# Side-chain edits in a nanobody designed against an Apple domain-containing protein

The target is an Apple domain-containing protein from the fungal class Leotiomycetes, and the sequence used here may be a single domain of it. The site spans several strands and neighboring loops, with a mix of aromatic, aliphatic and charged side chains.

Target sequence: MLFNAPKLALLALISSVSAQAGLNCSVKGYDTGKHPAYYVNSTITTPAACKAYCAASVASKCSSFAVGGGCLLYNVTVNGNVNPMNTSTFTFYDEACTV

Starting nanobody (VHH) sequence: AVQLQASGGGFVQPGGSLRLSCAASGFTFSYFNMGWFRQAPGKEREFVSAISYDGDTTYYADSVKGRFTISRDNSKNTVYLQMNSLRAEDTATYYCARLFGGIGGALNVRALVDVWGQGTQVTVSS

A model of the two together, with the target as the first chain:
């Protein structure tokens, strides 16, 4: 039986870190300007269409995208690249997010 | 209301220097990337420089690299453009802008502008 307080505490910490670091979806905000979008398309305004462009972008690995008055593709994940602000018209998604 | 008030333009001889300032109000300045754009008569408005929300990362158009320096002071809600070695080709109205995101290799840089400031005129002439 692997019932040890250290292992349970480690699982709780790993669970908390994994949730914060793994997948961020529907984050309203602005990017930090430290990893600019490598692709911008102002004609794509839905999350599903923007995700499809992210998924198809194999030459430049798309790790996250933002959608609002356009579609922005990033080669970094949302975590650490977004200043959250609920009044933003742009919403950020990690590539793997369901939209 | 969101306001961006650019100042510091003027008349200067070739080789001279000017420092533009853009005072921001009505929003949390330290959350936003900022930029400078310019427009000469009969030309499209073009990108000059951009700076990340915290000031640590900067971008420049090739035509101004090594001559212009963007900076910001988040305690004063102000972004600056130091313009050195000015040329006749730098004559334009200069606009500061609040950006949705950083400007780097993206093709449609004007699509990233969230708010335009009022312009300040820079005239470089002998």
């Amino acid at each position: 039986m692997l019932f040890n307080a250290p292992k349970l505490a480690l699982l709780a910490l790993i669970s908390s870190v994994s949730a914060q670091a793994g997948l961020n979806c529907s984050v309203k905000g602005y990017d930090t300007g430290k990893h600019p979008a490598y692709y911008v398309n102002s004609t794509i305004t839905t999350p599903a269409a923007c995700k499809a462009y992210c998924a198809a972008s194999v030459a430049s690995k798309c790790s996250s995208f933002a959608v609002g008055g356009g579609c922005l593709l990033y080669n970094v994940t949302v975590n650490g690249n977004v200043n959250p602000m609920n009044t933003s018209t742009f919403t950020f998604y990690d590539e793997a997010c369901t939209v | 209301a969101v306001q961006l008030q650019a100042s510091g333009g003027g008349f200067v001889q070739p080789g001279g220097s000017l420092r533009l300032s853009c005072a921001a109000s009505g929003f949390t300045f330290s959350y936003f990337n900022m930029g400078w754009f310019r427009q000469a008569p009969g030309k499209e408005r073009e990108f000059v420089s951009a700076i990340s929300y915290d000031g640590d990362t900067t971008y420049y158009a090739d035509s101004v690299k090594g001559r212009f320096t963007i900076s910001r002071d988040n305690s004063k809600n102000t972004v600056y453009l130091q313009m050195n070695s000015l040329r006749a080709e730098d004559t334009a109205t200069y606009y500061c802008a609040r950006l949705f995101g950083g400007i780097g290799g993206a093709l449609n840089v004007r699509a990233l502008v969230d708010v335009w400031g009022q312009g300040t005129q820079v005239t470089v002439s002998s």

All structures and binding outcomes below are predictions, with no experimental measurement behind them. Residues are numbered sequentially along each chain, not by an antibody scheme. Each candidate makes one edit to the best design so far and is compared with it.

## CDR2 and the aromatic contacts

The edit modeled in the first candidate is Tyr59 to Gly, which appears to impair binding severely. In the starting design, this CDR2 ring rests against target Pro36, a common pairing of aromatic and proline rings. With glycine, the binder cannot be placed reliably on the target. Loss of the ring is a plausible cause, as is a looser backbone.

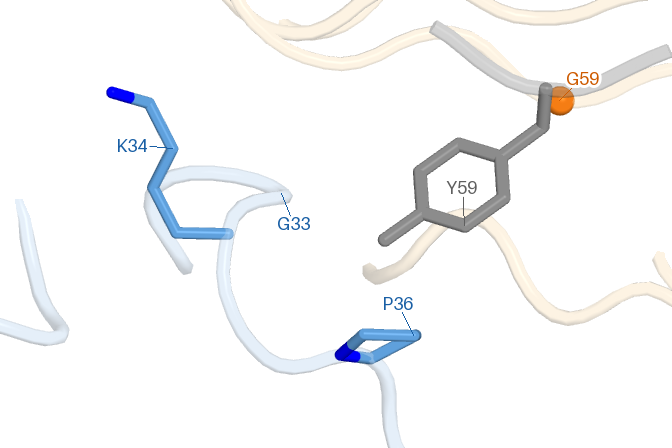
Binder Tyr59 to Gly beside target Gly33, Lys34 and Pro36, with the old side chain in gray, the new residue in orange and target residues in blue. The close-ups each come from a single predicted structure, whose polar contacts are dashed; the text follows the consensus of the predictions, so the two can differ.

Taken alone, the Phe100 to Met variant is predicted to bind less tightly than the best design so far. Both side chains reach from CDR3 to target Tyr30 and Phe90, but flexible methionine probably fits these aromatics less well than a flat ring. Binder Tyr31 also stops packing against target Asn83, and binder Tyr53 loses its backbone hydrogen bond with target Thr32.

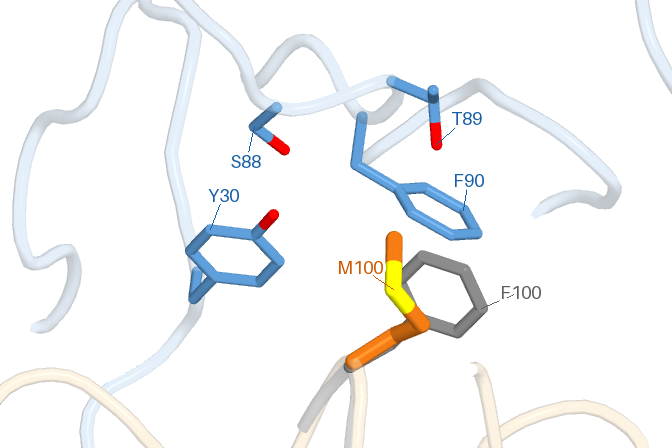
Binder Phe100 to Met, with target Tyr30, Ser88, Thr89 and Phe90.

Predicted affinity for the Tyr53 to Arg variant drops sharply. The CDR2 tyrosine lies against target Thr32 and Asn83 and pairs its backbone with that of Thr32. Arginine yields no dependable binding arrangement, perhaps because it both removes the ring and brings positive charge near target Lys34.

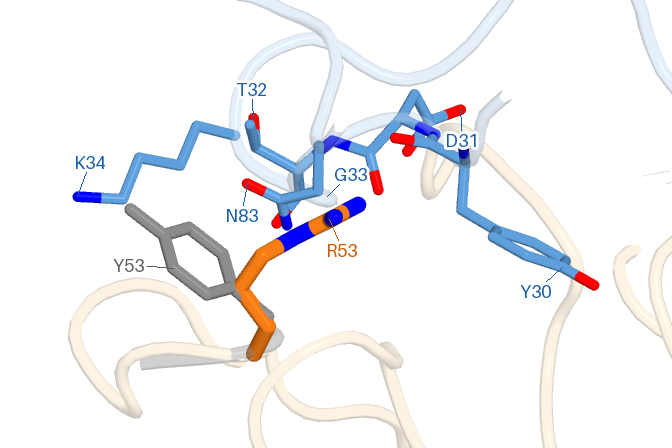
Binder Tyr53 to Arg, laid onto the earlier design's pose, with target Thr32, Lys34 and Asn83 among the residues drawn.

For Thr28 to Trp, the prediction is a neutral change. The CDR1 threonine only grazes target Met85, whereas tryptophan packs against it. The added hydrophobic contact brings no apparent benefit, and the edit is not kept.

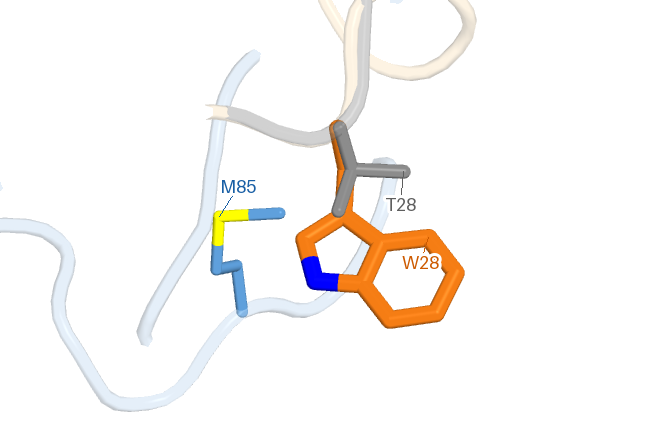
Binder Thr28 to Trp beside target Met85.

With Asp56 to Ile, affinity is expected to decrease greatly. The CDR2 aspartate forms a salt bridge with target Lys34, while the isoleucine variant has no well-defined position on the target. The lost charge need not be the cause, since a branched hydrophobic side chain may itself suit this loop or the nearby lysine poorly.

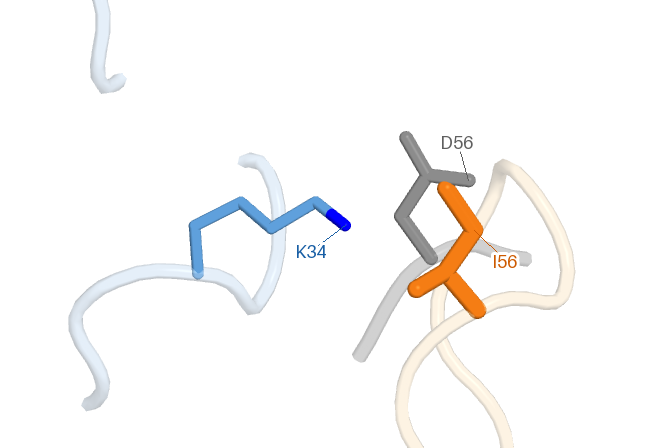
Binder Asp56 to Ile beside target Lys34.

For the binder carrying Phe100 to Ala, predicted association is disfavored relative to the best design so far. Alanine still meets target Tyr30 and Phe90, though with only a methyl group. Binder Tyr31 loses its packing and hydrogen bond with target Asn83, and binder Asn33 loses its bond to target Gly33. Together with the methionine result, this suggests that the phenyl ring helps seat the neighboring loops.

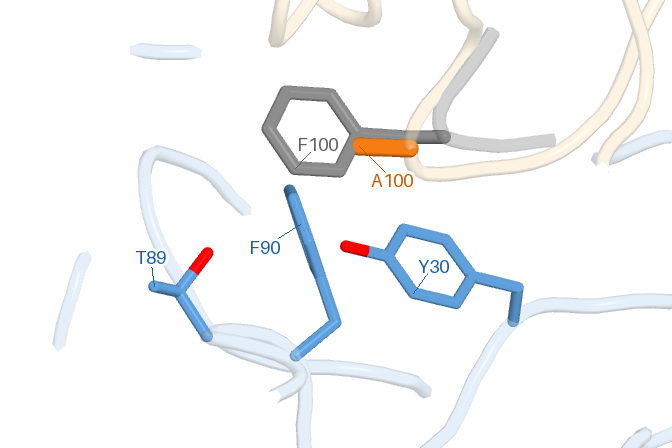
Binder Phe100 to Ala, with target Tyr30, Thr89 and Phe90.

The next edit modeled is Thr57 to Gln, and it appears to weaken binding. The CDR2 threonine sits at the fringe of target Gly33 and Lys34, and the longer glutamine lies against Lys34. These contacts do not explain the decline. The starting design remains the best so far.

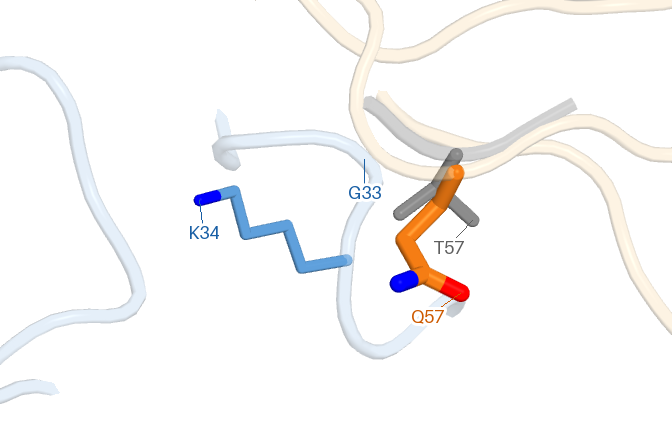
Binder Thr57 to Gln beside target Gly33 and Lys34.

## Around target Tyr30, Asp31 and Lys34

On its own, Gly101 to Ala is predicted to give tighter binding than the best design so far. The CDR3 glycine only brushes target Asp31, and alanine extends this light contact to target Leu72 and Tyr74. The methyl group may fill a small gap or restrain the loop. This edit is carried forward.

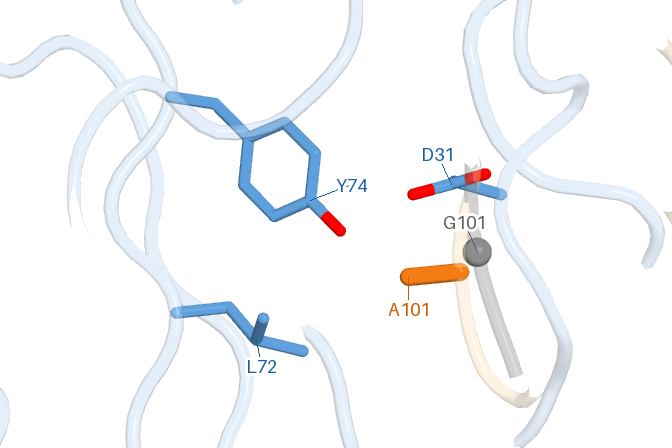
Binder Gly101 to Ala, with target Asp31, Leu72 and Tyr74.

Predicted affinity for the Phe32 to Leu variant stays about the same. The CDR1 phenylalanine contacts target Tyr30 and Met85, while leucine retains only Tyr30. Reaching Met85 from here therefore seems dispensable, but with no gain the binder keeps Phe32.

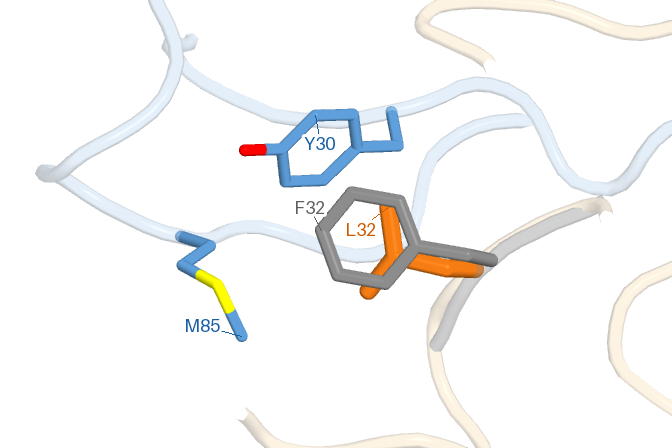
Binder Phe32 to Leu, with target Tyr30 and Met85.

The computed verdict on Asp54 to Gln is a setback. The CDR2 aspartate forms a salt bridge with target Lys34, which neutral glutamine hardly reaches. Losing this charge pair probably accounts for the result, despite added packing between binder Leu112 and target Leu72.

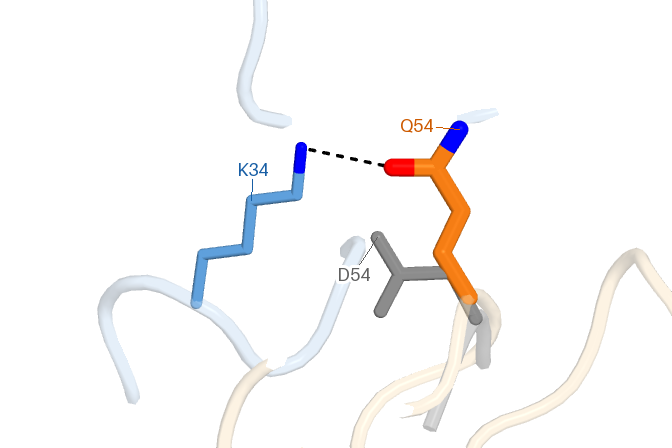
Binder Asp54 to Gln beside target Lys34.

With Asp114 to Glu, affinity is expected to stay put. The CDR3 aspartate makes marginal contact with target Tyr30, and the longer glutamate forms a hydrogen bond to it. Greater side-chain flexibility may offset that bond, and the edit is not adopted.

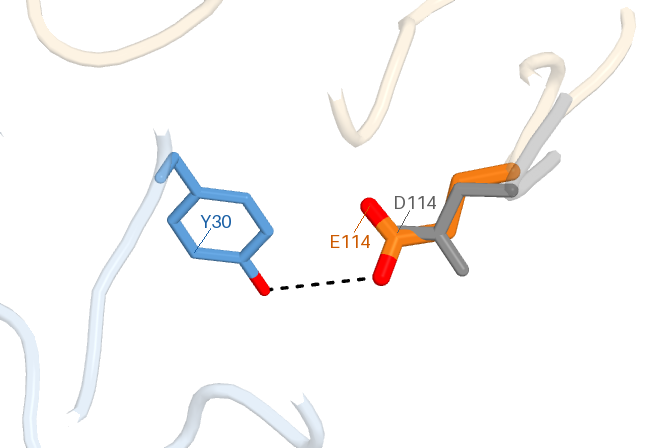
Binder Asp114 to Glu beside target Tyr30.

## Target Asp31 to Ala37 and the CDR1 flank

For the binder carrying Ile103 to Pro, predicted association is on par with the best design so far. Either CDR3 residue merely skims target Pro36. Binder Tyr59 gains a hydrogen bond to the backbone of target Gly33, while binder Leu112 loses its packing against target Val40. These shifts may cancel, and the binder keeps Ile103.

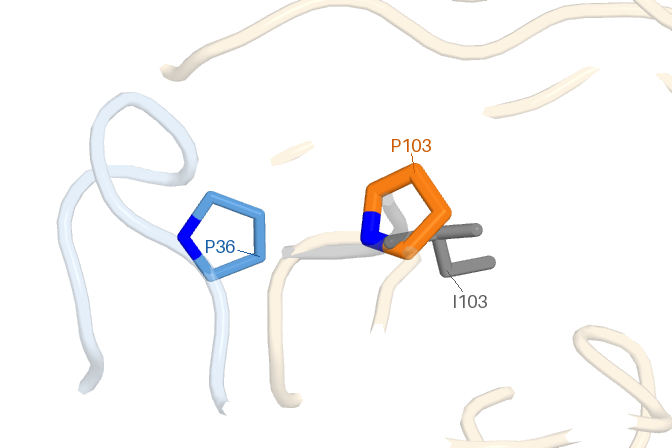
Binder Ile103 to Pro beside target Pro36.

Modeled next is Gly102 to Ile, which appears to enhance binding. The CDR3 glycine offers a backbone hydrogen bond to target Asp31. Isoleucine nestles against target Gly33 and Pro36 and pairs its backbone with that of target Ala37. In addition, binder Ile103 gains packing against target Ala37 and Val40, and binder Tyr59 bonds to the backbone of target Gly33. The new side chain probably anchors CDR3 along the target strand. This edit is carried forward with Ala101.

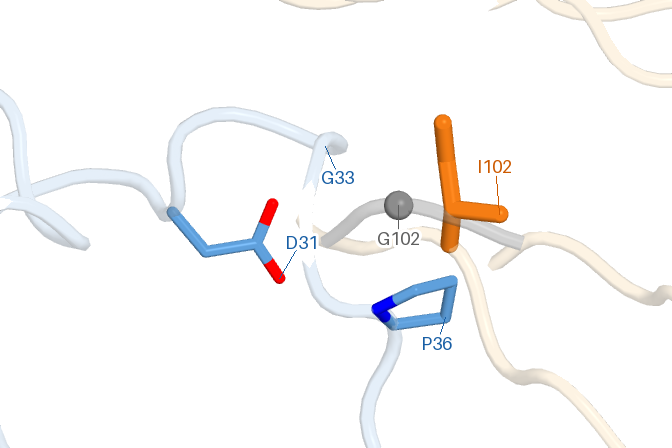
Binder Gly102 to Ile, with target Asp31, Gly33 and Pro36.

Taken alone, the Asp56 to Gly variant is predicted to bind about as tightly as the best design so far. The salt bridge with target Lys34 gives way to a faint contact, so this bridge seems dispensable, at least in the present design. The earlier isoleucine result may thus reflect bulk or backbone preference more than lost charge. The binder retains Asp56.

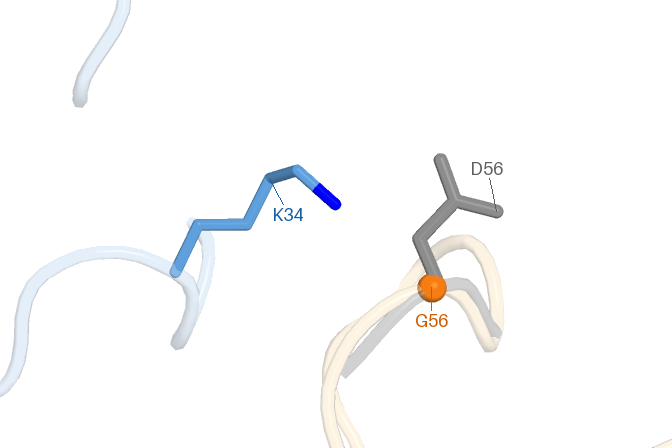
Binder Asp56 to Gly beside target Lys34.

Predicted affinity for the Ile102 to Phe variant falls steeply. Phenylalanine keeps the contact with target Pro36 and the backbone bond with Ala37, but no longer packs against Gly33. Binder Tyr53 also loses its backbone bond with target Thr32, and binder Ile103 its packing against target Leu72. The ring is probably too large for this space and displaces its neighbors.

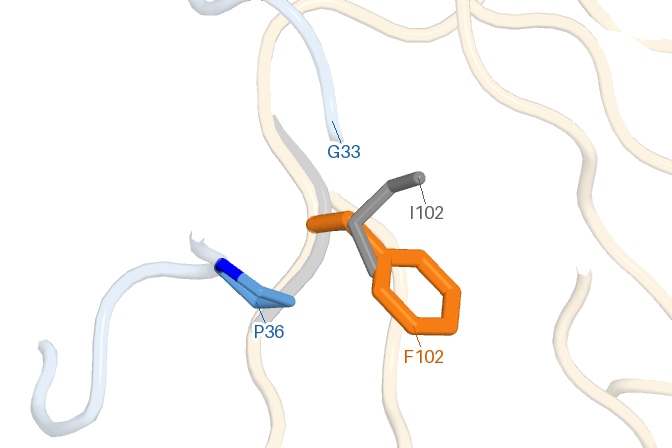
Binder Ile102 to Phe beside target Gly33 and Pro36.

For Tyr31 to His, the predicted result is neutral. Both CDR1 residues contact target Met85 and bond through their backbone to target Asn83, although only tyrosine also packs against Asn83. The smaller ring seems sufficient but offers no advantage, so tyrosine stays.

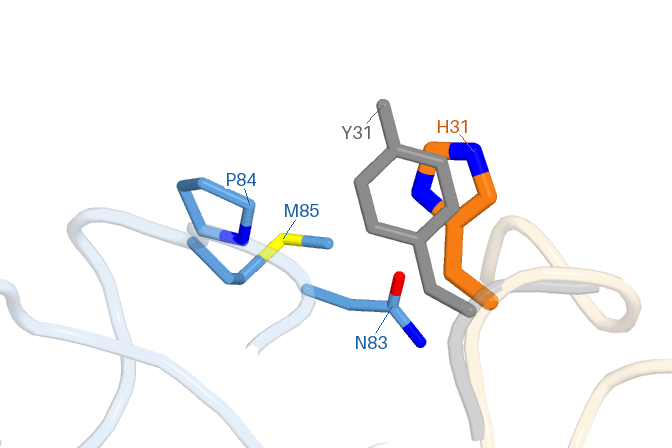
Binder Tyr31 to His, with target Asn83, Pro84 and Met85.

With Ile102 to Pro, affinity is expected to decrease greatly. Proline still lies against target Gly33 but gives up the Pro36 packing and the backbone bond with Ala37. Binder Ile103 no longer packs against target Ala37 or Leu72, and binder Tyr53 loses its bond with target Thr32. Proline has a constrained backbone with no amide hydrogen, which likely prevents pairing with the target strand.

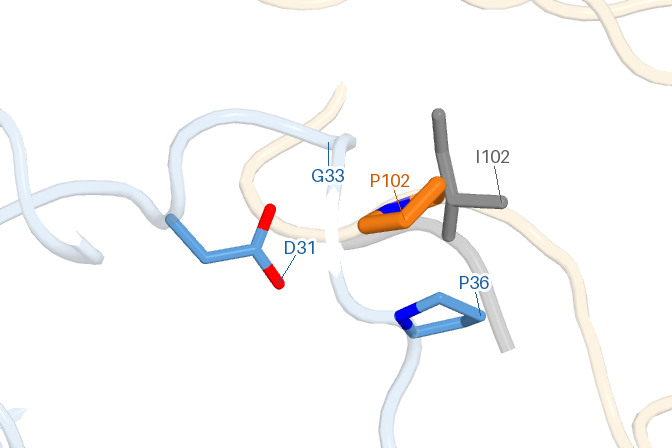
Binder Ile102 to Pro, with target Asp31, Gly33 and Pro36.

For the binder carrying Asn33 to Ser, predicted association is favored over the best design so far. The CDR1 asparagine forms hydrogen bonds to target Asp31 and to the backbone at Asp31 and Gly33, whereas serine touches this stretch only lightly. However, binder Phe100 gains a backbone pairing with target Asp31, and binder Ser52 and Tyr53 now rest against target Lys34. The smaller side chain may let the surrounding loops settle closer. The edit is kept.

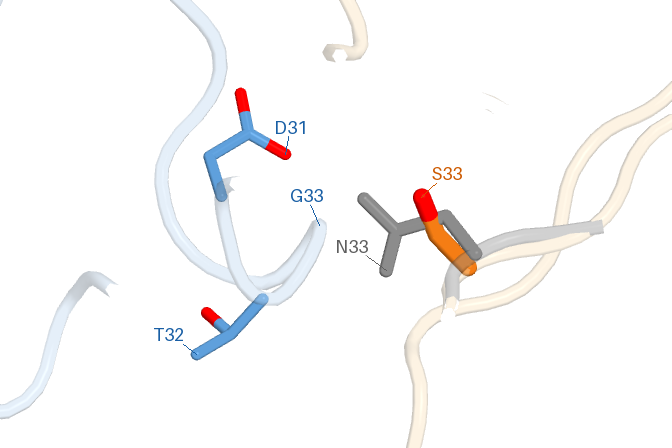
Binder Asn33 to Ser, with target Asp31, Thr32 and Gly33.

When Ala101 to Asn is modeled, it appears to impair binding. Alanine lightly touches target Asp31, Leu72 and Tyr74, while asparagine packs against Leu72. A larger, polar amide probably suits this hydrophobic neighbor poorly, and alanine is retained.

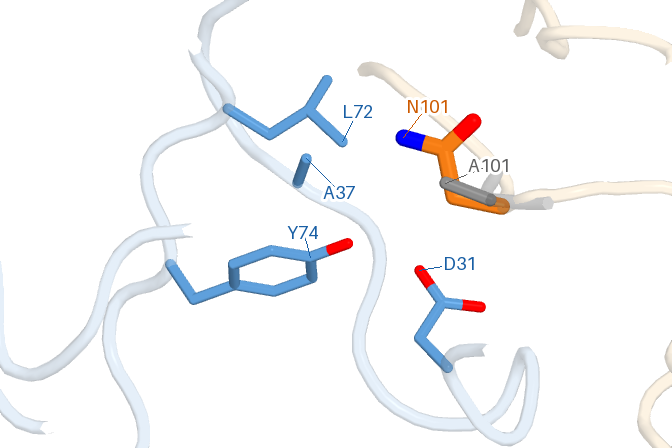
Binder Ala101 to Asn, with target Asp31, Ala37, Leu72 and Tyr74.

## The whole interface

The best design overall combines Gly101 to Ala, Gly102 to Ile and Asn33 to Ser. It is predicted to bind far better than the starting design, and its interface is modeled with confidence.

Final nanobody sequence: AVQLQASGGGFVQPGGSLRLSCAASGFTFSYFSMGWFRQAPGKEREFVSAISYDGDTTYYADSVKGRFTISRDNSKNTVYLQMNSLRAEDTATYYCARLFAIIGGALNVRALVDVWGQGTQVTVSS

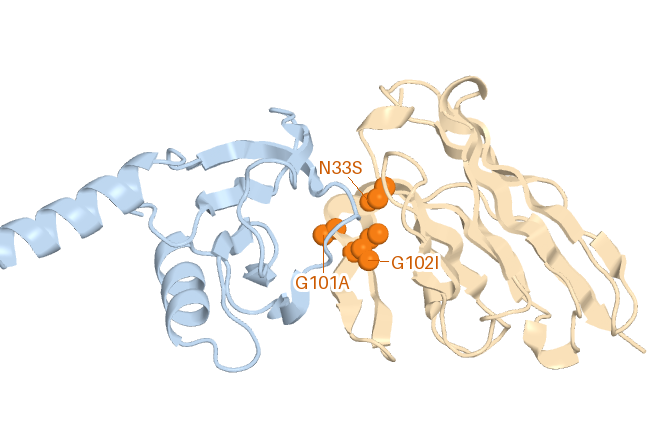
The final complex, with the target in pale blue, the binder in pale orange and the side chains that differ from the start as orange spheres.

The predictions favor a binder whose backbone pairs with target Asp31, Thr32 and Ala37, supported by side chains of the right size. In CDR3, they favor phenylalanine at 100 against target Tyr30 and Phe90, a small nonpolar alanine at 101, and a branched isoleucine at 102 against target Gly33 and Pro36. In CDR2, they favor tyrosines at 53 and 59 and a negative charge at 54 facing target Lys34. In CDR1, a small serine at 33 is preferred to asparagine, despite the hydrogen bonds it gives up.

The predictions argue against removing the rings at binder positions 53, 59 and 100. They also disfavor glutamine at 54 or 57, isoleucine at 56, asparagine at 101, and phenylalanine or proline at 102. Binder positions 28, 31, 32, 103 and 114 each tolerate the one substitution tried, and 56 tolerates glycine, all without predicted gain.